# Editing a helical minibinder against the NatA auxiliary subunit

The starting design is a 66-residue minibinder that lays two helices across a largely helical stretch of its target, a eukaryotic N-alpha-acetyltransferase 15 (NatA auxiliary subunit-like) protein.

Target sequence: QRCYEHKQYRNGLKFCKQILSNPKFAEHGETLAMKGLTLNCLGKKEEAYDLVRRGLRNDLKSHVCWHVYGLLQRSDKKYDEAIKCYRNALKWDKDNLQILRDLSLLQIQMRDLEGYRVSCQGVHER

Starting binder: LSRLWRAAKAFEYREIIEDLKELLRELDEEEREAEEEGDEERAEADREFKGIVRPRIRLLERILAQ

This is the structural model for those sequences.
């Protein structure tokens, strides 16, 4: 399972690098964020943060970039920062079920039961 | 890159599962302490919260099993 996933990370990095090597897409925010997420899975956390921050500078209204930034913050146990990132992501894609799920899981970890119920109600009403 | 997203999410969900399991262990200890102090209201709150946490762990484990 991990061997398969590690291969997917390396293949995904090559694909991201290929996209980013084209001058037309060199600062494509979502591709930068995906490369950063992949580097985080490989343990290269500082590089991951740098890429995601660059992706956000290029596209401040990207729910993908904000979602990934939140995932990096959560992985670092920076729960308050991750919540801020997930809320920003939901600002730009209000009904995204994956972001709502990730937010509710984080609210459970923080023992924020009221926030958890609100996030779950948004998923249910859809 | 949907396969890449799924692999990265699987990595994140494994971390979340481990964190939630640690939360369950913390709630077990808190419940035990509340019972020793005779604080049944706090012990019951810990038990109820564990009932919220466990189904989320099971959901994530099902997602990873796909």

Early in helix 1, the binder's L4 and W5 sit on a nonpolar patch around target M34. Farther along, its acidic D19, E26 and E30 meet target R74, K77 and R111, while helix 2 covers target L105, I108 and L113. All structures and outcomes here are computed predictions, with no experimental check.

## R14H+D19S+F49A

What happens when both helices change in R14H+D19S+F49A? The mutant ranks far lower than the start and cannot be placed reliably. R14 paired with target E5, D19 paired with target R74 and K77, and F49 covered target I108, R111 and L113. Any of these losses could matter.

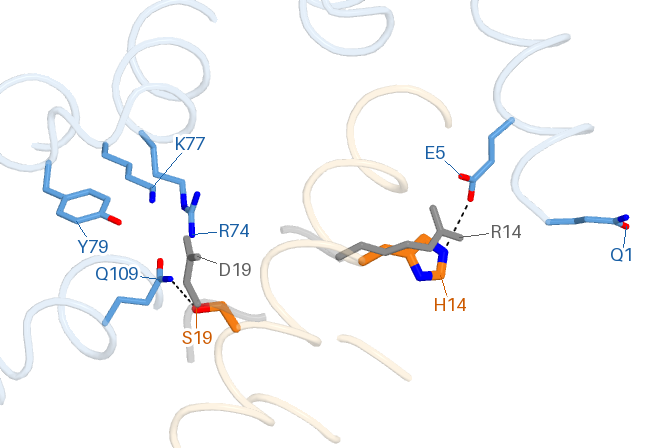
D19S and R14H, with old side chains gray and new ones orange, near target E5, R74 and K77 in blue. Dashes in these pictures mark polar contacts in a single prediction; only those that persist from model to model count as bonds in the text.

## A8K+K9Q+I16L

How does helix 1 take A8K+K9Q+I16L? It is predicted to bind much worse, with no dependable pose. A8 rested on target L37, K9 paired with target D102, and I16 touched target R74 and L105. Lysine may fit poorly in alanine's small nonpolar site, though its effect is not isolated.

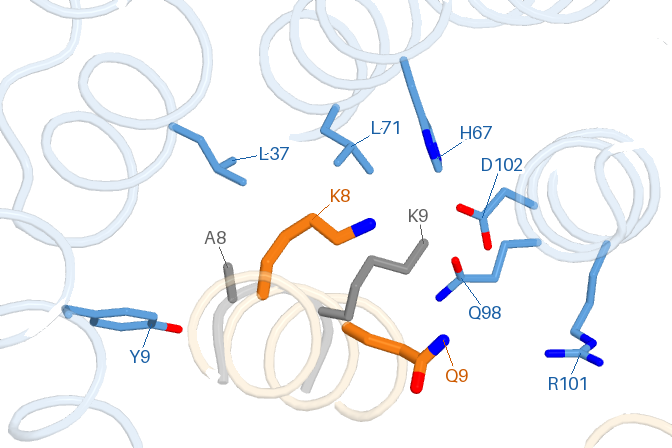
A8K and K9Q near target L37, L71 and D102.

## R14H+E30W

What about R14H+E30W, which trades charges on helix 1 for rings? The pair is predicted to be very damaging, leaving the pose uncertain. The original side chains formed salt bridges with target E5 and R111, so lost charge pairing is a plausible cause.

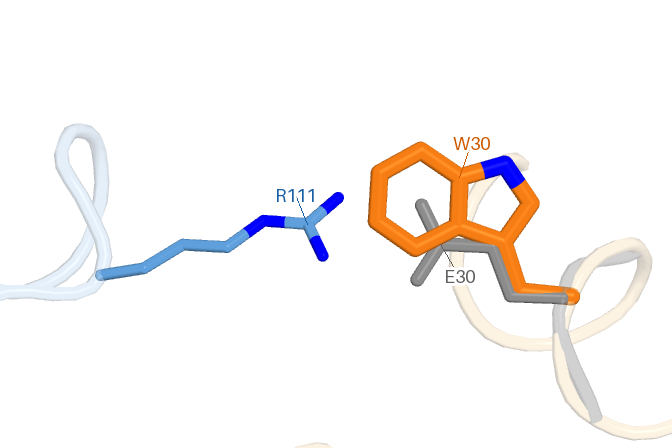
E30W beside target R111, laid onto the earlier design's pose.

## A10F+E15D

Where does A10F+E15D rank? Far below the start. A10 grazed target E5, and phenylalanine finds no lasting partner. E15 hydrogen-bonded to target S75, whereas aspartate only brushes target R74, perhaps because it keeps the charge but lacks the reach.

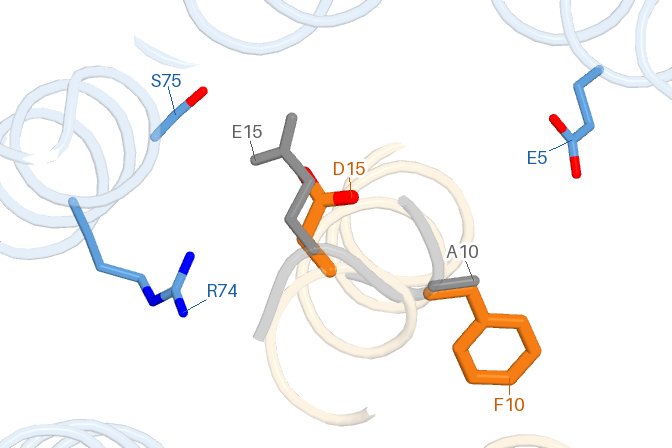
E15D and A10F with target E5, R74 and S75.

## A8E+E26I+R56I

What follows from A8E+E26I+R56I? The modelled interface deteriorates sharply, and no trustworthy pose remains. The edits put a charge where A8 met target L37, remove E26's salt bridge to target R111, and shorten a side chain that lay along target L105 and I108. Each could contribute.

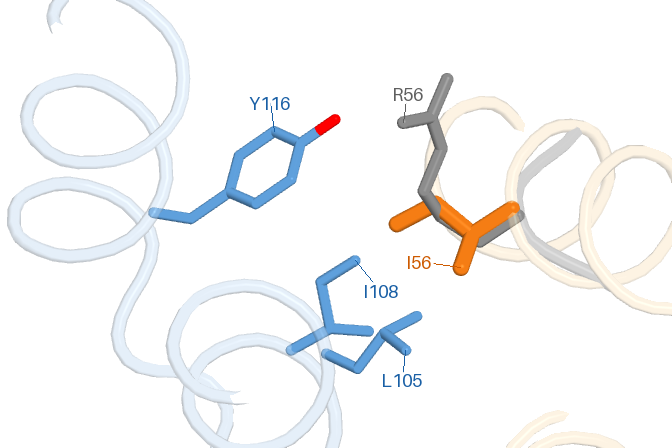
R56I overlaid on the earlier pose, near target L105, I108 and Y116.

## V53T

Does V53T, on helix 2, make a difference? It ranks higher and becomes the incumbent, the design that further edits build on. Valine only grazed target I108, while the similarly sized threonine packs against it. That closer fit may help, although the contacts reveal no role for the hydroxyl. Elsewhere, A7 loses its hold on target Y9.

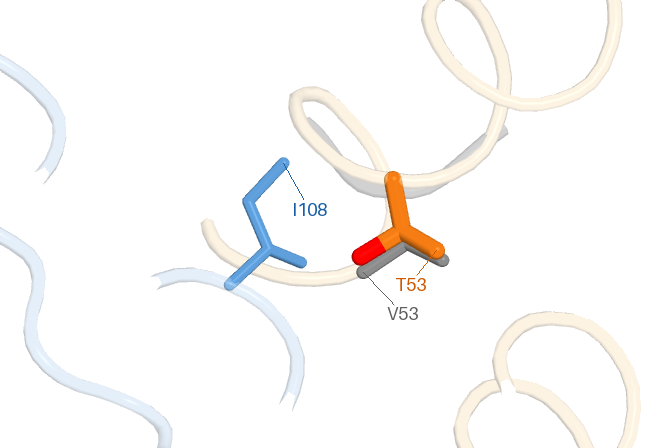
V53T beside target I108.

## L1W+Y13A

How does L1W+Y13A compare? It is predicted to bind far worse. At the binder's tip, tryptophan keeps target F15 and M34 and adds target C16 and T31. However, alanine loses Y13's hydrogen bond to target D102, and T53 leaves target I108. These losses may outweigh the added packing.

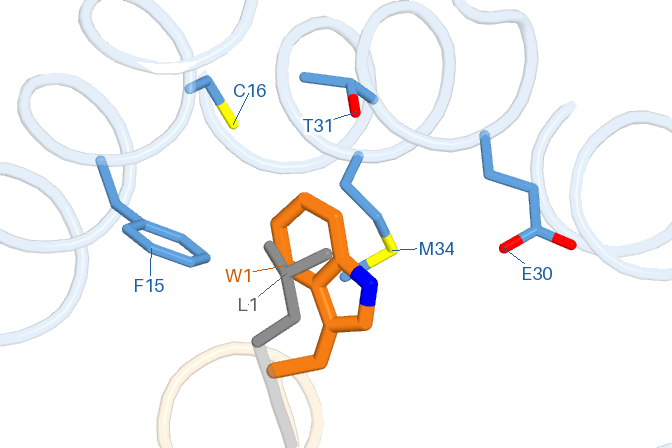
L1W among target F15, C16, T31 and M34.

## K9R+R14E+D19W

What comes of rearranging helix 1's charges with K9R+R14E+D19W? The mutant ranks much lower and has no reliable placement. K9R keeps a positive charge for target D102, but R14E puts an acid where target E5 had a basic partner. D19W also removes the acid serving target R74 and K77. These last two edits seem the likelier causes.

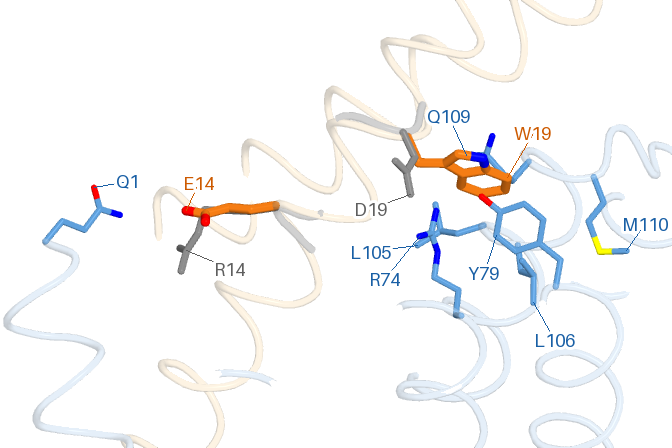
D19W and R14E laid onto the earlier pose, with target Q1, R74, Y79 and Q109.

## F49H+R56H

And histidines on helix 2, as in F49H+R56H? The modelled interface improves, and both join the incumbent. H49 keeps target R111 and L113 and adds a hydrogen bond to target I108's backbone. H56 retains arginine's contacts and now also packs against target Y116, while I52 gains target L113. Rings that can both pack and hydrogen-bond may suit this patch.

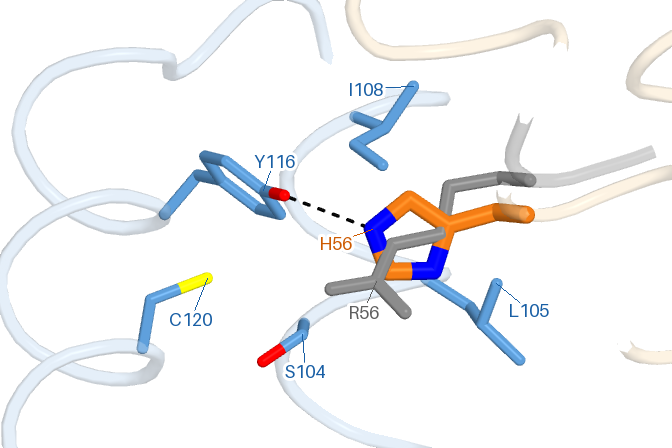
R56H against target L105, I108 and Y116.

## L20K

What does L20K do alone? It is predicted to be severely damaging, and the pose becomes uncertain. On helix 1, leucine lightly touched target L105, I108 and Q109. Lysine probably pays to bury its charge in this mostly nonpolar spot, so a light contact need not mean a freely changeable position.

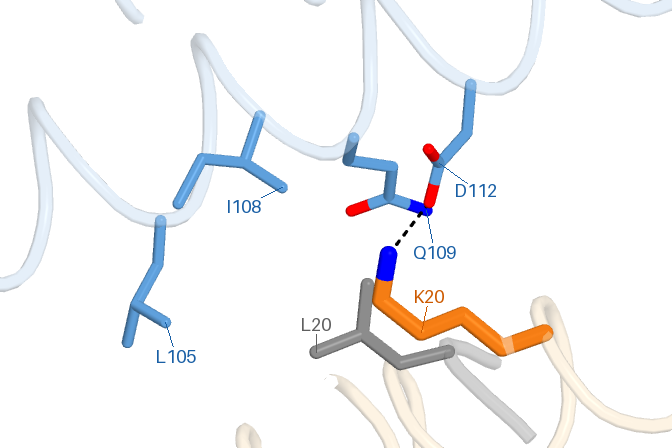
L20K near target L105, I108, Q109 and D112.

## K9M+L20F+L64I

How does K9M+L20F+L64I fare? It is predicted to bind better, and all three edits are carried forward. F20 settles against target L105, I108 and Q109, plausibly filling space that leucine left open. M9 exchanges the salt bridge to target D102 for packing on target L71, and Y13 hydrogen-bonds to that aspartate. Position 64 makes no stable target contact either way. No one edit can take the credit.

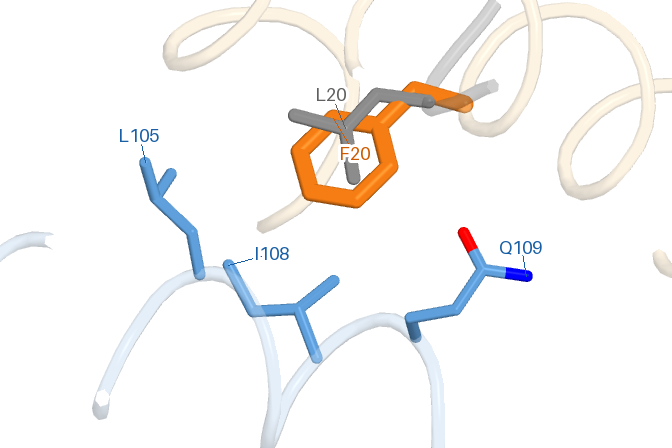
L20F against target L105, I108 and Q109.

## L4Y+E12Y

What do the tyrosines of L4Y+E12Y bring? They are predicted to be tolerated, but the rank hardly moves and the incumbent stays. The binder's Y12 keeps a hydrogen bond to target N40 and spreads onto target L37, C41 and S75. Its Y4 leaves target Y9, M34 and T38 for target Q8, N11 and F15. Gains and losses may cancel.

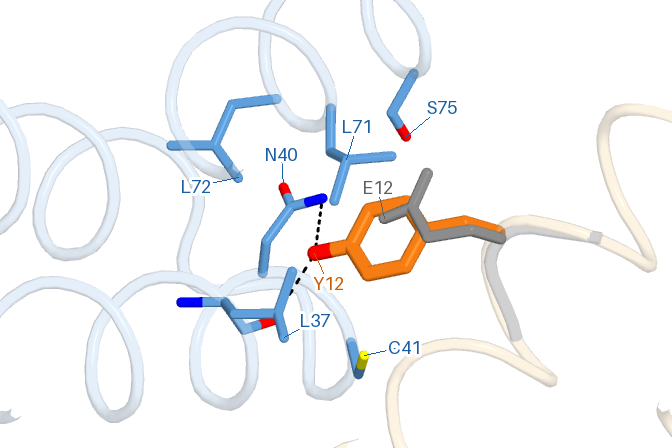
E12Y among target L37, N40, C41, L71 and S75.

## F11I+I16F

Suppose two side chains on helix 1 swap places, as in F11I+I16F? Predicted binding is much worse. Both keep their partners, with I11 adding target Y9 and F16 adding target L105 and L106. Yet E12 loses target N40 and L71, suggesting that the redistributed bulk disturbs how the helix sits.

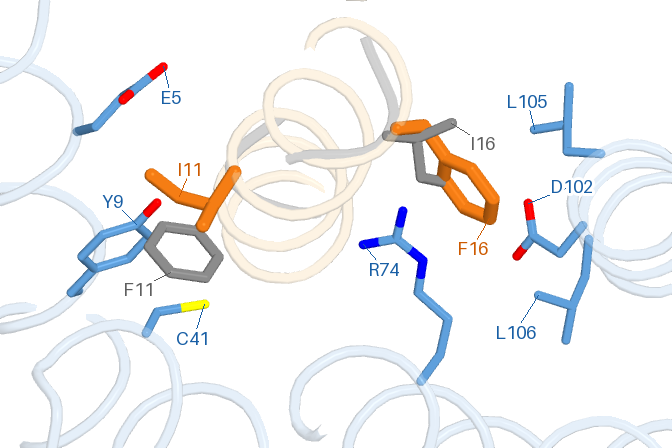
F11I and I16F with target Y9, C41, R74, L105 and L106.

## A8K+E12D+L23E

Where does A8K+E12D+L23E land? It ranks far lower, without a credible pose. Charges replace the nonpolar side chains facing target L37 and I108, and the acid that reached target N40 is shortened. Burying those charges is a likely cost, though the effects cannot be separated.

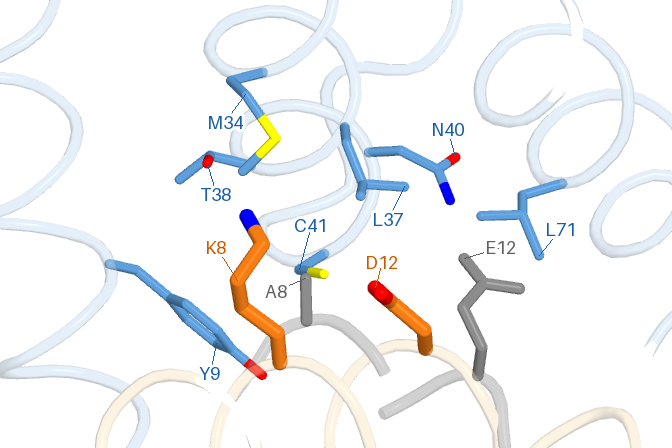
A8K and E12D overlaid on the earlier pose, near target L37, N40 and L71.

## A7Y+R14D+E30Y

How does the interface respond to A7Y+R14D+E30Y? In the model it deteriorates greatly. Y7 hydrogen-bonds to target Y4 but gives up alanine's contacts with target E5 and Y9. The salt bridges from R14 to target E5 and from E30 to target R111 also vanish, again suggesting that these charge pairs matter.

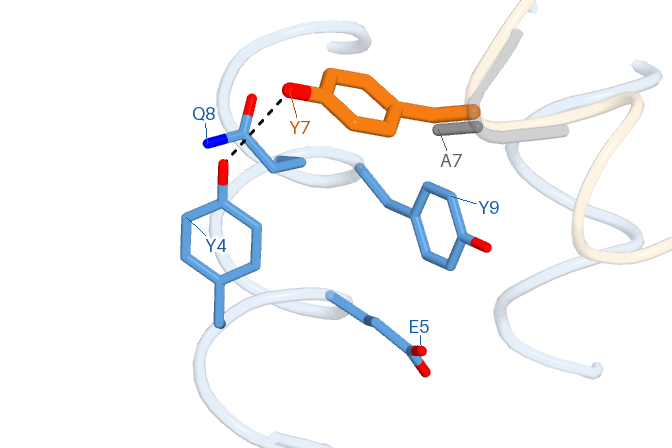
A7Y near target Y4, E5, Q8 and Y9.

## A7V

What about A7V by itself? It ranks about level with the incumbent and is not kept. Valine still lies against target E5, Q8 and Y9, but the backbone hydrogen bond to target Y9 is gone. That bond appears dispensable.

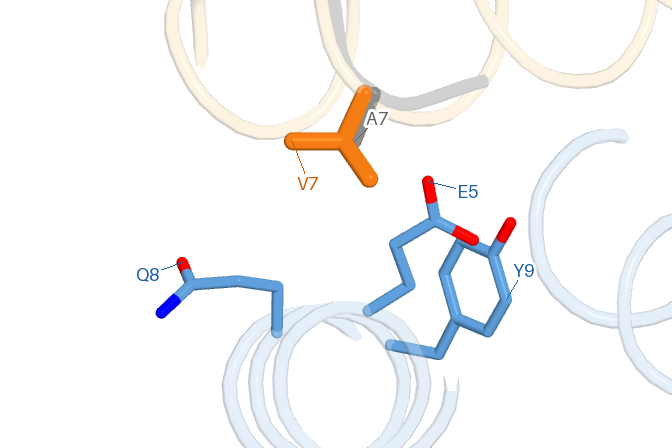
A7V beside target E5, Q8 and Y9.

## R3V+L23F+E26K

What is the effect of R3V+L23F+E26K? The mutant is predicted to bind far worse. Position 3 skims target Q8 as before, and F23 keeps target I108 while adding target R111. K26 loses the salt bridge to that arginine and may be repelled by it. H49 also loses its hydrogen bond to target I108.

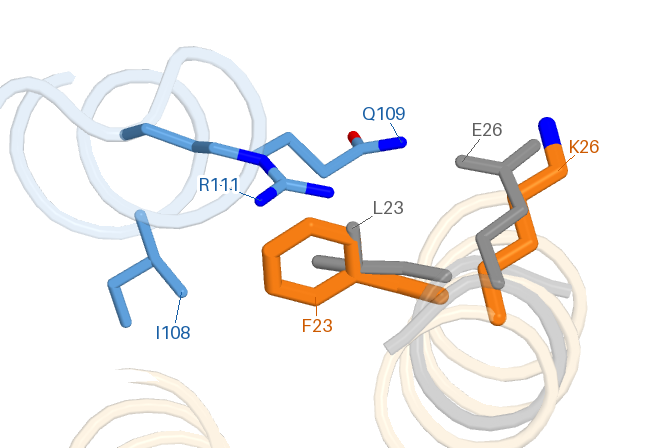
L23F and E26K with target I108, Q109 and R111.

## E48M

Does E48M on helix 2 shift the ranking? Hardly: it is predicted to be tolerated, and the incumbent stays. Glutamate formed a salt bridge with target R117, which methionine merely brushes. Some charge pairs apparently contribute little.

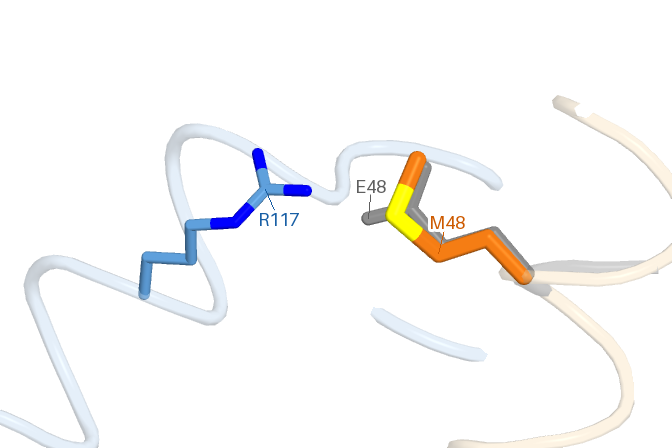
E48M beside target R117.

## L4T+L23H+I52W

What results from L4T+L23H+I52W? The mutant ranks much lower. T4 hydrogen-bonds to target Q8's backbone but abandons target Y9, M34 and T38. H23 leaves target I108, and W52 keeps none of isoleucine's packing on target I108, L113 and Y116. Lost nonpolar contact at both ends of the site probably contributes.

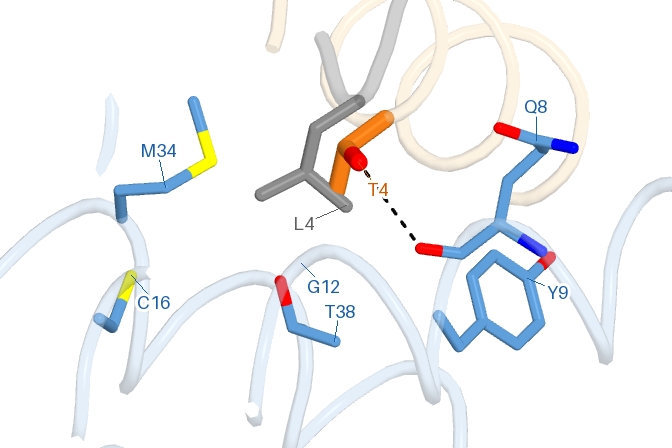
L4T near target Q8, Y9, G12, M34 and T38.

## The design with K9M+L20F+F49H+V53T+R56H+L64I

The best design overall carries these six edits. It ranks far higher than the start, and its interface is predicted with confidence.

Final binder: LSRLWRAAMAFEYREIIEDFKELLRELDEEEREAEEEGDEERAEADREHKGITRPHIRLLERIIAQ

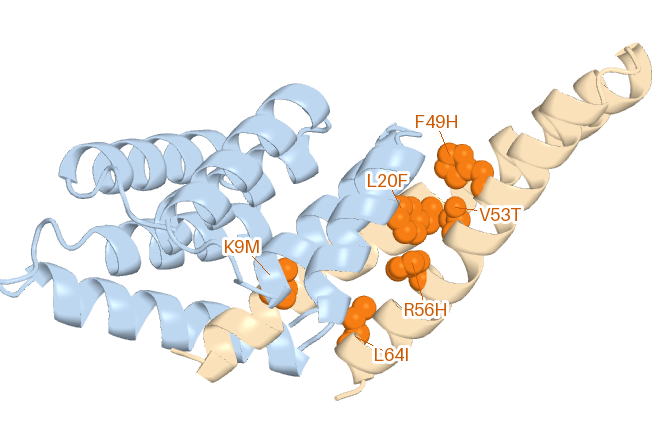
The final complex, with the target pale blue, the binder pale orange and the changed side chains as orange spheres.

## What this target wants

Around target L105, I108, L113 and Y116, the predictions favor close, largely uncharged packing. The binder supplies it with an aromatic F20, aliphatic L23, I52 and L60, threonine at 53, and histidines at 49 and 56. Of the adopted edits, only V53T is shown to help alone. Toward the other end, the favored design keeps nonpolar L4, W5, M9 and F11, small side chains at 7 and 8, and hydrogen bonds from positions 12, 13 and 15 to target N40, D102 and S75.

The predictions also favor matched charges: R14 for target E5, D19 for target R74 and K77, and E26 and E30 for target R111. The salt bridges from binder positions 9 and 48 appear optional. The clearest thing to avoid is lysine at 20. On the weaker evidence of combined edits, the predictions also discourage charges at 8, polar side chains at 23, breaking those matched pairs, and adding bulk at the expense of a neighbor's contacts.